# Tuning a minibinder against a CdiA tRNA nuclease domain

The target was a tRNA nuclease CdiA C-terminal domain-containing protein from Coriobacteriia.

Target sequence: MPETGNIVIQGGVKPWPHELRTAEALAAHDLTVTFLVRKEGEHQSSADVEIDGIEWEMKSPISNNLSNVQKTLRKAAHQSSCIIYDSQRVKNLTDQQIERELRKQAKAFRSIKHVIFVTKKRNLIDIK

Starting binder: YQELLDFIVMLANKASDKYSDAVQHLGNQVEYVLYSGEYSDAEIARKMDEFRDKAYALEAAMNQ

Predicted starting complex, target first:
Amino acid sequence: MPETGNIVIQGGVKPWPHELRTAEALAAHDLTVTFLVRKEGEHQSSADVEIDGIEWEMKSPISNNLSNVQKTLRKAAHQSSCIIYDSQRVKNLTDQQIERELRKQAKAFRSIKHVIFVTKKRNLIDIK
Amino acid sequence: YQELLDFIVMLANKASDKYSDAVQHLGNQVEYVLYSGEYSDAEIARKMDEFRDKAYALEAAMNQ
């Protein structure tokens, strides 16, 4: 199907390859993802991105267990109430297992307003 | 270099909150060096040796 989304990279920003892969999945579903210039001195593994005028925290953890889901959401919630979780680098767990855990943990974190799950098959699931 | 990537996944599985960011960052660096296309074979080999040392240091710190 034709893609109508886009990836915008603000000058000076160099996203990690895994961040680009997450953004590509989002763009394939008609979203425009803008990688924002980071504040100097912040060298985190995740990027600040804007989608539909809202800042999102993108996470694509390297993991092989479900306990990492809670850890990832907790850290992301400190950065934004809107979180994108990509399971691309989560080994040995199915997207069904991960989705179930995401729904449980996102409900438990009241500060989280929205969670989008990007599956291994590059589909989007609205968790919260 | 697959052995190093597999080791980093095992470290990520074990990592407490104290070490989780460092392990994730190391994994990101390894992927970037391997797949960015910015490094010669010789540079890759040197950086992988450095990353392996960092991974062992992280493991040692996590076991204390």

Every structure and binding effect described here was predicted by computation, not measured.

## Design 1: D17L+D21Y+Q24G

The binder mutations D17L+D21Y+Q24G gave a large predicted loss against the starting design. Loop residue D17 and helix 2 residue D21 had formed salt bridges with target R74 and K75, respectively, while Q24 hydrogen-bonded to the backbone of target I62. The variant had no reliable binding mode, perhaps because it gave up complementary charges and put flexible glycine in a helix.

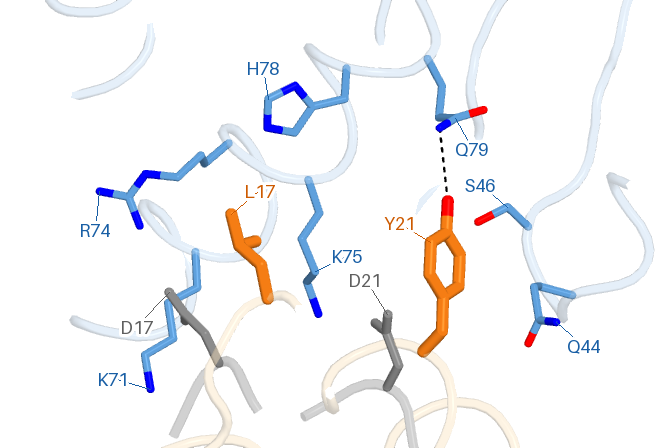
D17L and D21Y near target R74 and K75, with old side chains gray, new ones orange and target residues blue. In every panel, a dashed line is a polar contact in that particular model; the discussion ignores those that don't recur across predictions.

## Design 2: H25V

H25V left predicted binding about the same and was not kept. On helix 2, histidine had rested against target W16, whereas valine made no lasting contact, suggesting that this packing contributed little.

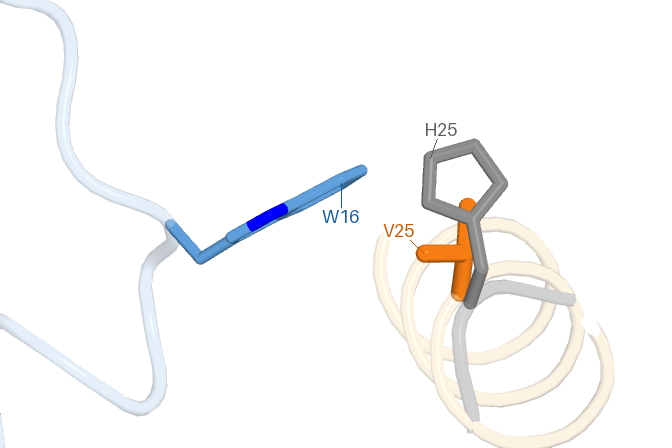
H25V beside target W16.

## Design 3: G27F

G27F brought a large predicted gain and became the current lead. The helix 2 glycine had only grazed target I62, but phenylalanine packed against both I62 and R89. The ring probably filled vacant space between the branched hydrocarbon and the arginine. Elsewhere, binder A12 gained packing with target I62, binder N13 exchanged a hydrogen bond to target N65 for one to the N64 backbone, and binder A15 lost its backbone bond to target K71.

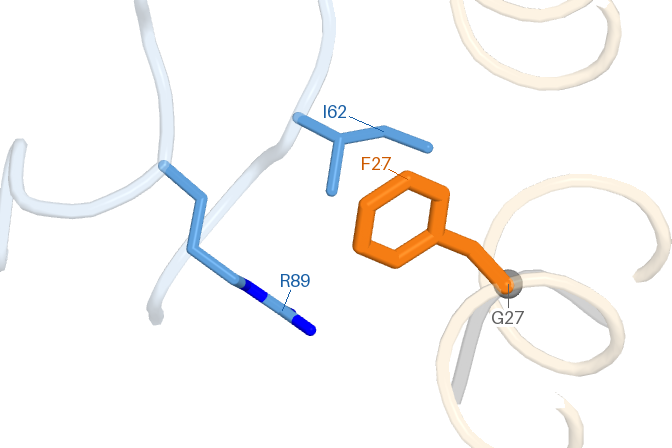
G27F with target I62 and R89.

## Design 4: N13D+Y56E

A predicted gain followed from N13D+Y56E, and both mutations joined G27F in the current lead. On helix 1, D13 retained asparagine's contacts with target N64 and N65 and added a hydrogen bond to S63. Carboxylates are good hydrogen-bond acceptors, which may explain the gain. Position 56 on helix 3 had no stable target contact before or after, but its contribution was not separated.

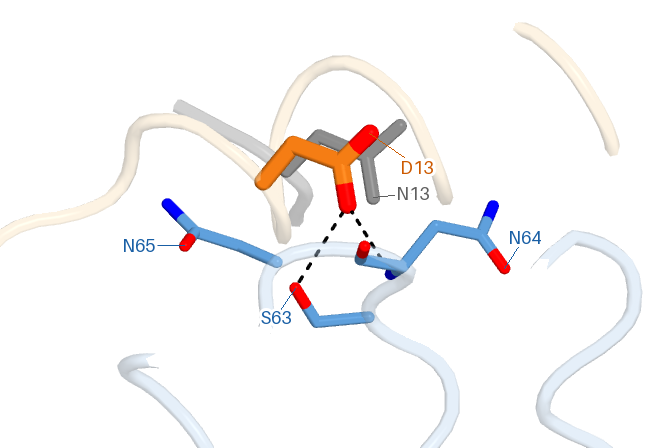
N13D beside target S63, N64 and N65.

## Design 5: D13S+H25Y+E31Y

D13S+H25Y+E31Y caused a large predicted loss, and the binder could not be placed reliably. In the current lead, D13 had engaged the target's S63–N65 loop, and E31 on helix 2 had formed salt bridges with target R21 and R89. Removing the charge facing those arginines was one plausible cause.

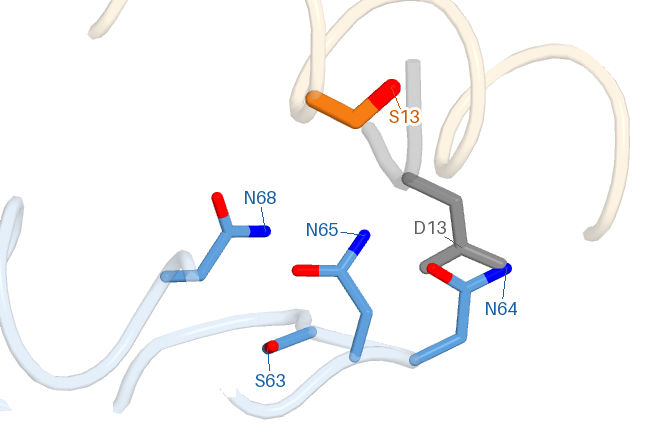
D13S near target S63, N64, N65 and N68.

## Design 6: V9I+D13N

V9I+D13N produced a predicted loss. V9 on helix 1 had packed against target I62, which the larger isoleucine only brushed, and N13 lacked aspartate's hydrogen bond to target S63. New salt bridges from binder D6 and D17 to target K91 and K71 apparently did not compensate.

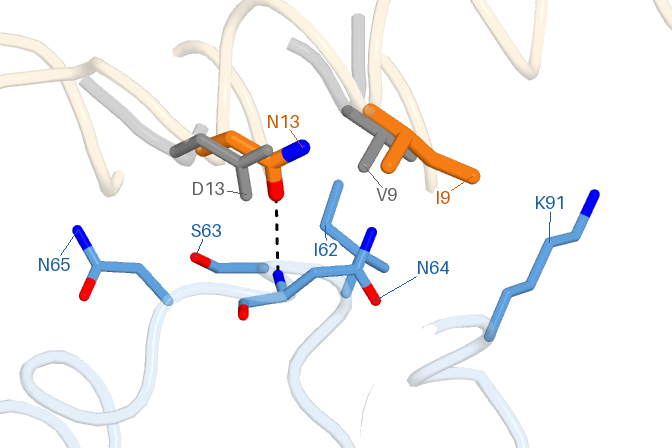
V9I and D13N with target I62, S63, N64 and K91.

## Design 7: V9I+D13N+F27Y

With V9I+D13N+F27Y, the result was again a predicted loss against the current lead. As before, I9 met target I62 only lightly and N13 made no bond to S63. Y27 preserved the packing against target I62 and R89, so the resemblance to design 6 suggested that another aromatic ring could be accommodated.

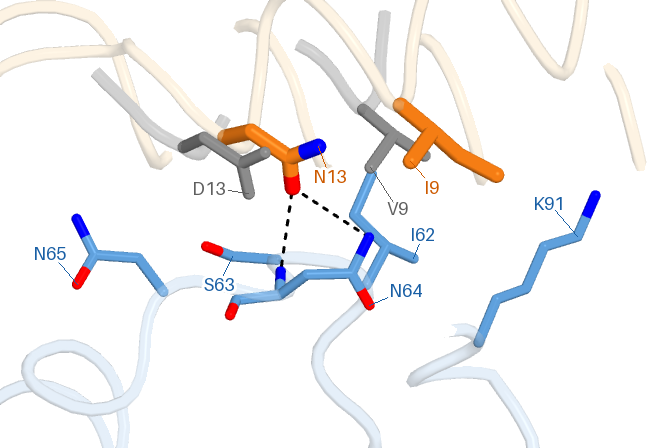
V9I and D13N along target residues I62–N65 and K91.

## Design 8: Q2M+A12I+H25R

Q2M+A12I+H25R led to a large predicted loss. Position 2 stayed out of the interface, and R25 traded a glancing contact with target W16 for one with Q44. On helix 1, I12 packed against target I62 and S63 as alanine had, but binder V9 lost its packing with I62, and F27 with R89. The extra bulk may have displaced these neighbours.

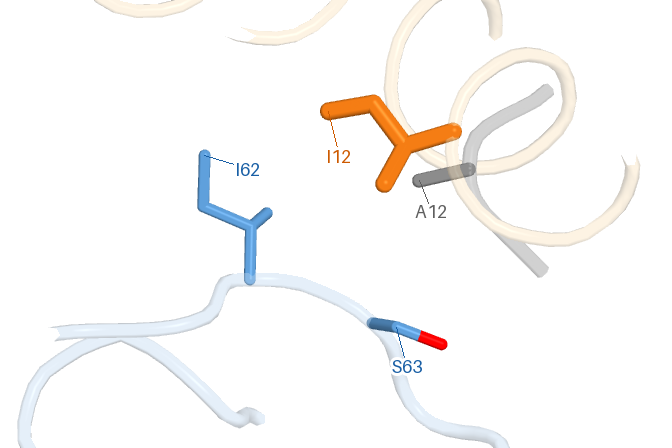
A12I against target I62 and S63.

## Design 9: Q2Y+Q24W+E31W

The predicted loss from Q2Y+Q24W+E31W was large, and no dependable complex emerged. Binder Q2 had made no lasting contact, but Q24 had hydrogen-bonded to the backbone of target S60, and E31 had paired with target R21 and R89. Bulky, neutral tryptophans probably suited these polar sites poorly.

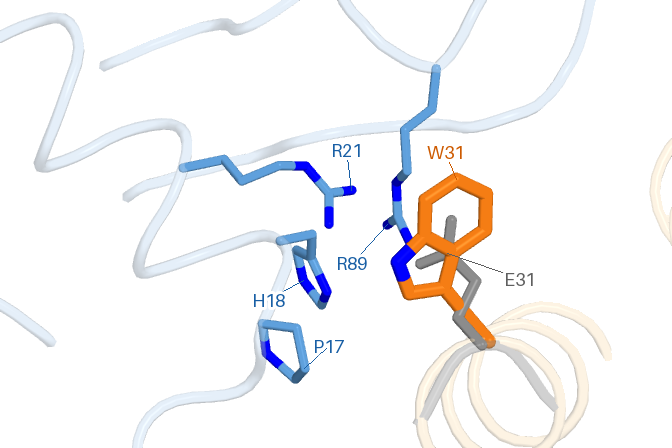
E31W laid onto the earlier design's pose, near target P17, H18, R21 and R89.

## Design 10: Q2E+A12S+N28A

Q2E+A12S+N28A also gave a large predicted loss, leaving the binder's position uncertain. N28 on helix 2 had packed against target W16 and H18 and hydrogen-bonded to R89, a bond alanine's side chain cannot make. Serine at position 12 also put a polar group near target I62, so either change could have mattered.

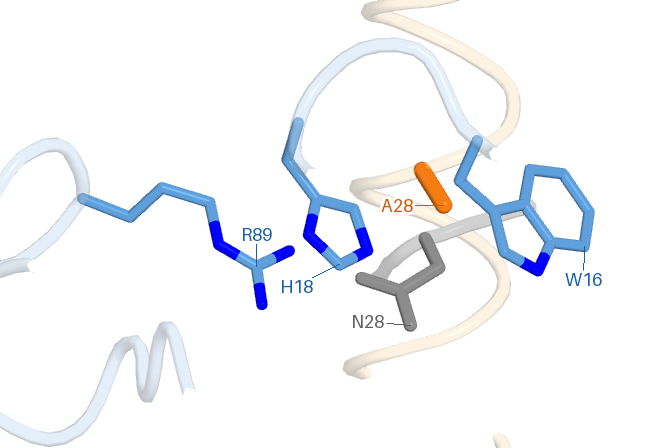
N28A among target W16, H18 and R89.

## Design 11: Q2M+S20D+N28Y

A large predicted loss accompanied Q2M+S20D+N28Y. M2 did not engage the target, while D20 on helix 2 replaced serine's hydrogen bond to target K75 with a salt bridge. Y28 kept the packing with target W16 and H18 and bonded to the S60 backbone, but lay against R89 instead of hydrogen-bonding to it. Binder E31 lost its salt bridge to target R21, suggesting that the larger ring disturbed the arginine site.

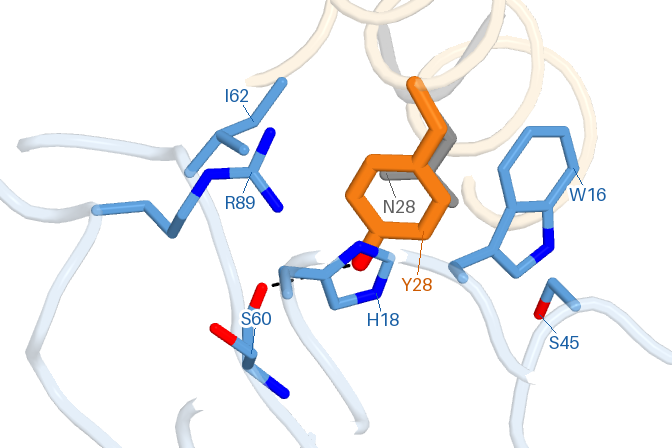
N28Y with target W16, H18, S60 and R89.

## Design 12: S20A+S36T+D53A

S20A+S36T+D53A yielded a predicted gain, and all three entered the current lead. A20 gave up the hydrogen bond to target K75, loop residue T36 gained only a faint contact with target P17, and position 53 on helix 3 remained outside the interface. The contacts did not explain the gain, although alanine's preference for helices may have helped.

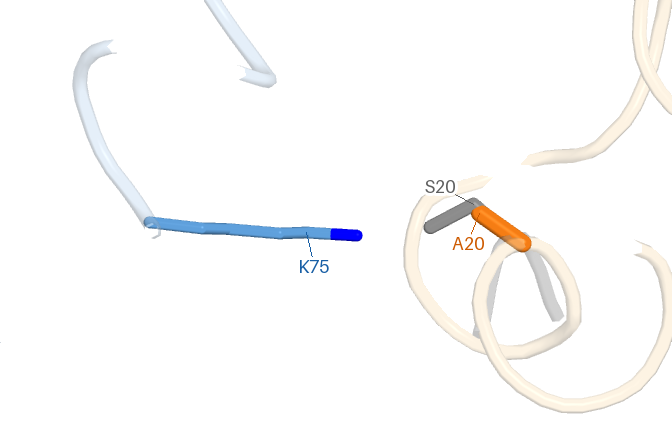
S20A beside target K75.

## Design 13: V9W+D13T+F27I

Against the new lead, V9W+D13T+F27I showed a large predicted loss. W9 packed against target K91 as well as I62, but T13 lost the hydrogen bonds to the target's S63–N65 loop, and I27 no longer packed against R89. These losses presumably outweighed the added packing.

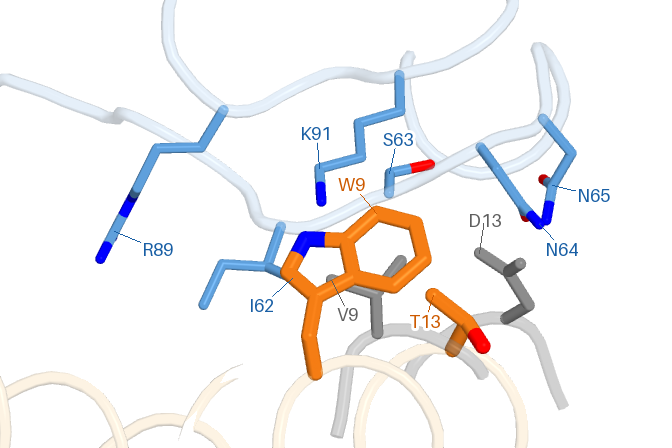
V9W and D13T near target I62, S63, N64, N65 and K91.

## Design 14: E31W

E31W alone was enough for a large predicted loss. Tryptophan lay against target R21 but could not form glutamate's salt bridges with R21 and R89, and binder Y32 and E38 lost their contacts with target K14. The site appeared to need negative charge more than bulk.

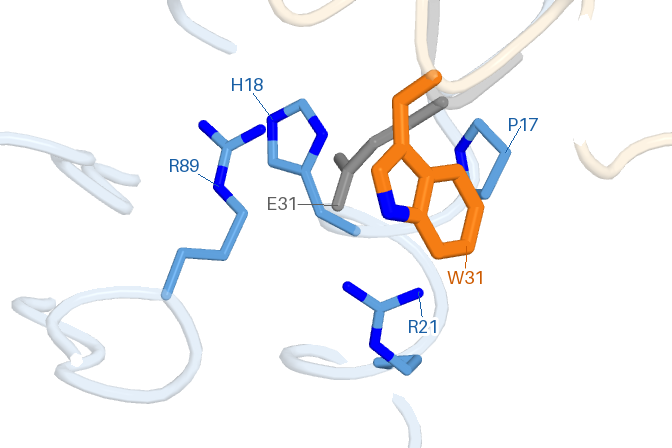
E31W with target P17, H18, R21 and R89.

## Design 15: F27I

On its own, F27I incurred a large predicted loss. Isoleucine kept the packing against target I62 but not R89, while binder V9 lost its packing with I62 and D13 its backbone bond to N65. Hydrophobicity alone seemed insufficient: a flat ring probably spans this site better than a shorter, branched chain.

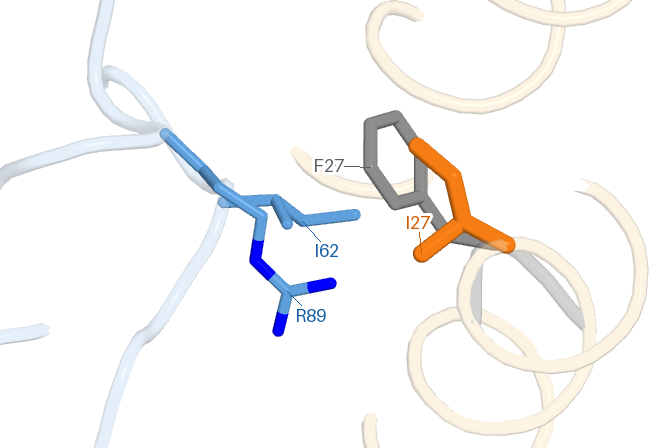
F27I beside target I62 and R89.

## Design 16: D13A+Q24E

Predicted binding was essentially unchanged by D13A+Q24E, and the current lead stood. Of aspartate's contacts, A13 retained only the backbone hydrogen bond to target N65. E24, like glutamine, merely skimmed target S60–I62 and R89. The D13 side chain thus looked less important than design 4 had suggested, unless E24 offset its removal.

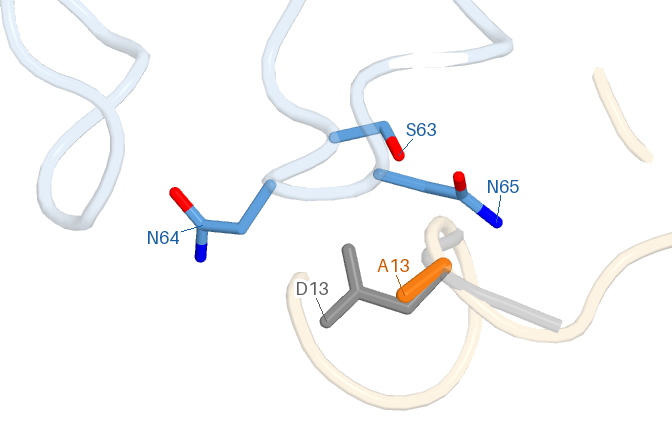
D13A near target S63, N64 and N65.

## Design 17: Q24G+F27K

Q24G+F27K resulted in a large predicted loss, with no trustworthy bound structure. Lysine replaced the ring that had packed against target I62 and R89 with a charge likely to repel the arginine. Binder Q24 had made only light contacts, but glycine may have destabilized helix 2.

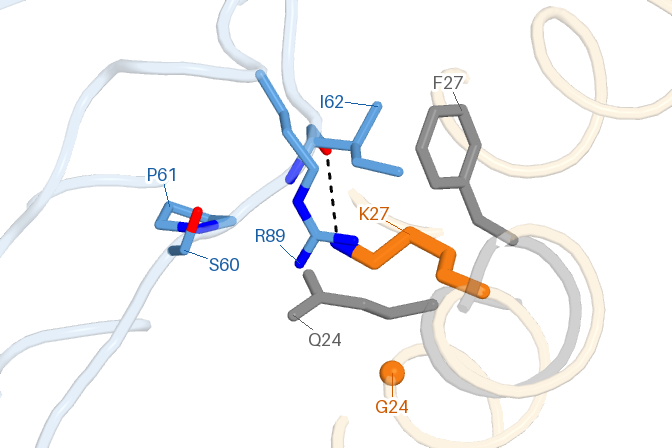
Q24G and F27K with target S60, P61, I62 and R89.

## Design 18: D17Y+D21E

D17Y+D21E came out as a predicted loss. D17 had only brushed target K71, whereas Y17 packed against R74 and K75, and E21 preserved the K75 salt bridge. However, binder Y32 and E38 lost contact with target K14, so the larger side chains may have engaged one patch at another's expense.

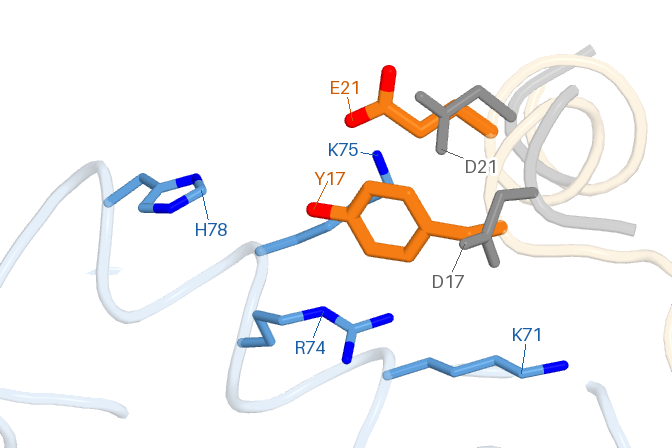
D17Y and D21E near target K71, R74, K75 and H78.

## Design 19: E31D

E31D gave a large predicted loss. Aspartate, one methylene shorter than glutamate, kept the salt bridge to target R21 but not to R89, and binder Y32 lost contact with target K14. Together with design 14, this suggested that position 31 needed reach as well as charge.

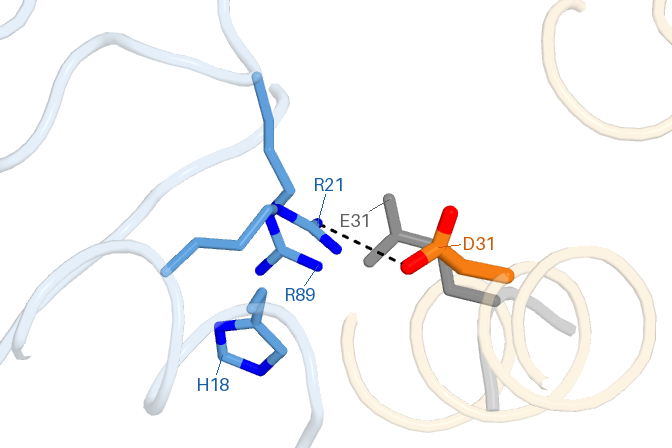
E31D with target H18, R21 and R89.

## The final binder

Design 12 was the best overall, a large predicted gain over the start, and carried N13D+S20A+G27F+S36T+D53A+Y56E.

Final sequence: YQELLDFIVMLADKASDKYADAVQHLFNQVEYVLYTGEYSDAEIARKMDEFRAKAEALEAAMNQ

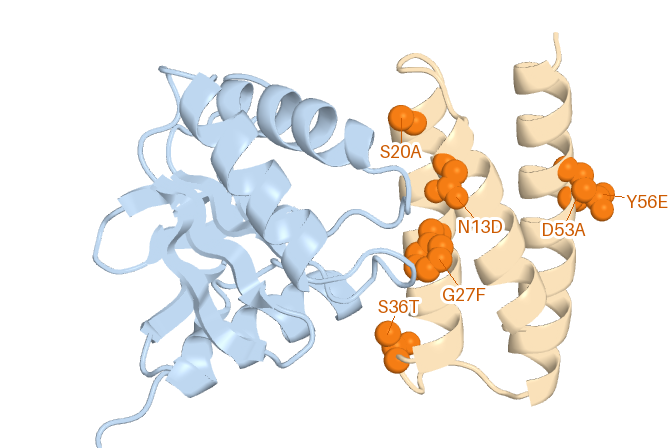
The final complex, with the target pale blue, the binder pale orange and side chains that differ from the start as orange spheres.

## What this target wants

The predictions favored an interface centred on binder helix 2 and target R89. The clearest preferences were an aromatic ring at binder position 27, spanning target I62 and R89, and glutamate at 31, reaching target R21 and R89. Combined mutations gave less direct support for a compact hydrogen-bonding asparagine at 28, and for small nonpolar V9 and A12 against target I62.

Around this core, binder D21 paired with target K75, Y32 packed against target K14, W16 and P17, and E38 paired with K14. Binder D13 suited the target's S63–N65 loop but may be replaceable, and position 25 tolerated valine.

The predictions disfavored shortening or neutralizing E31 and replacing the ring at 27 with an aliphatic chain. They also argued against adding bulk that made new contacts while disrupting those with target K14, R21, I62 or R89.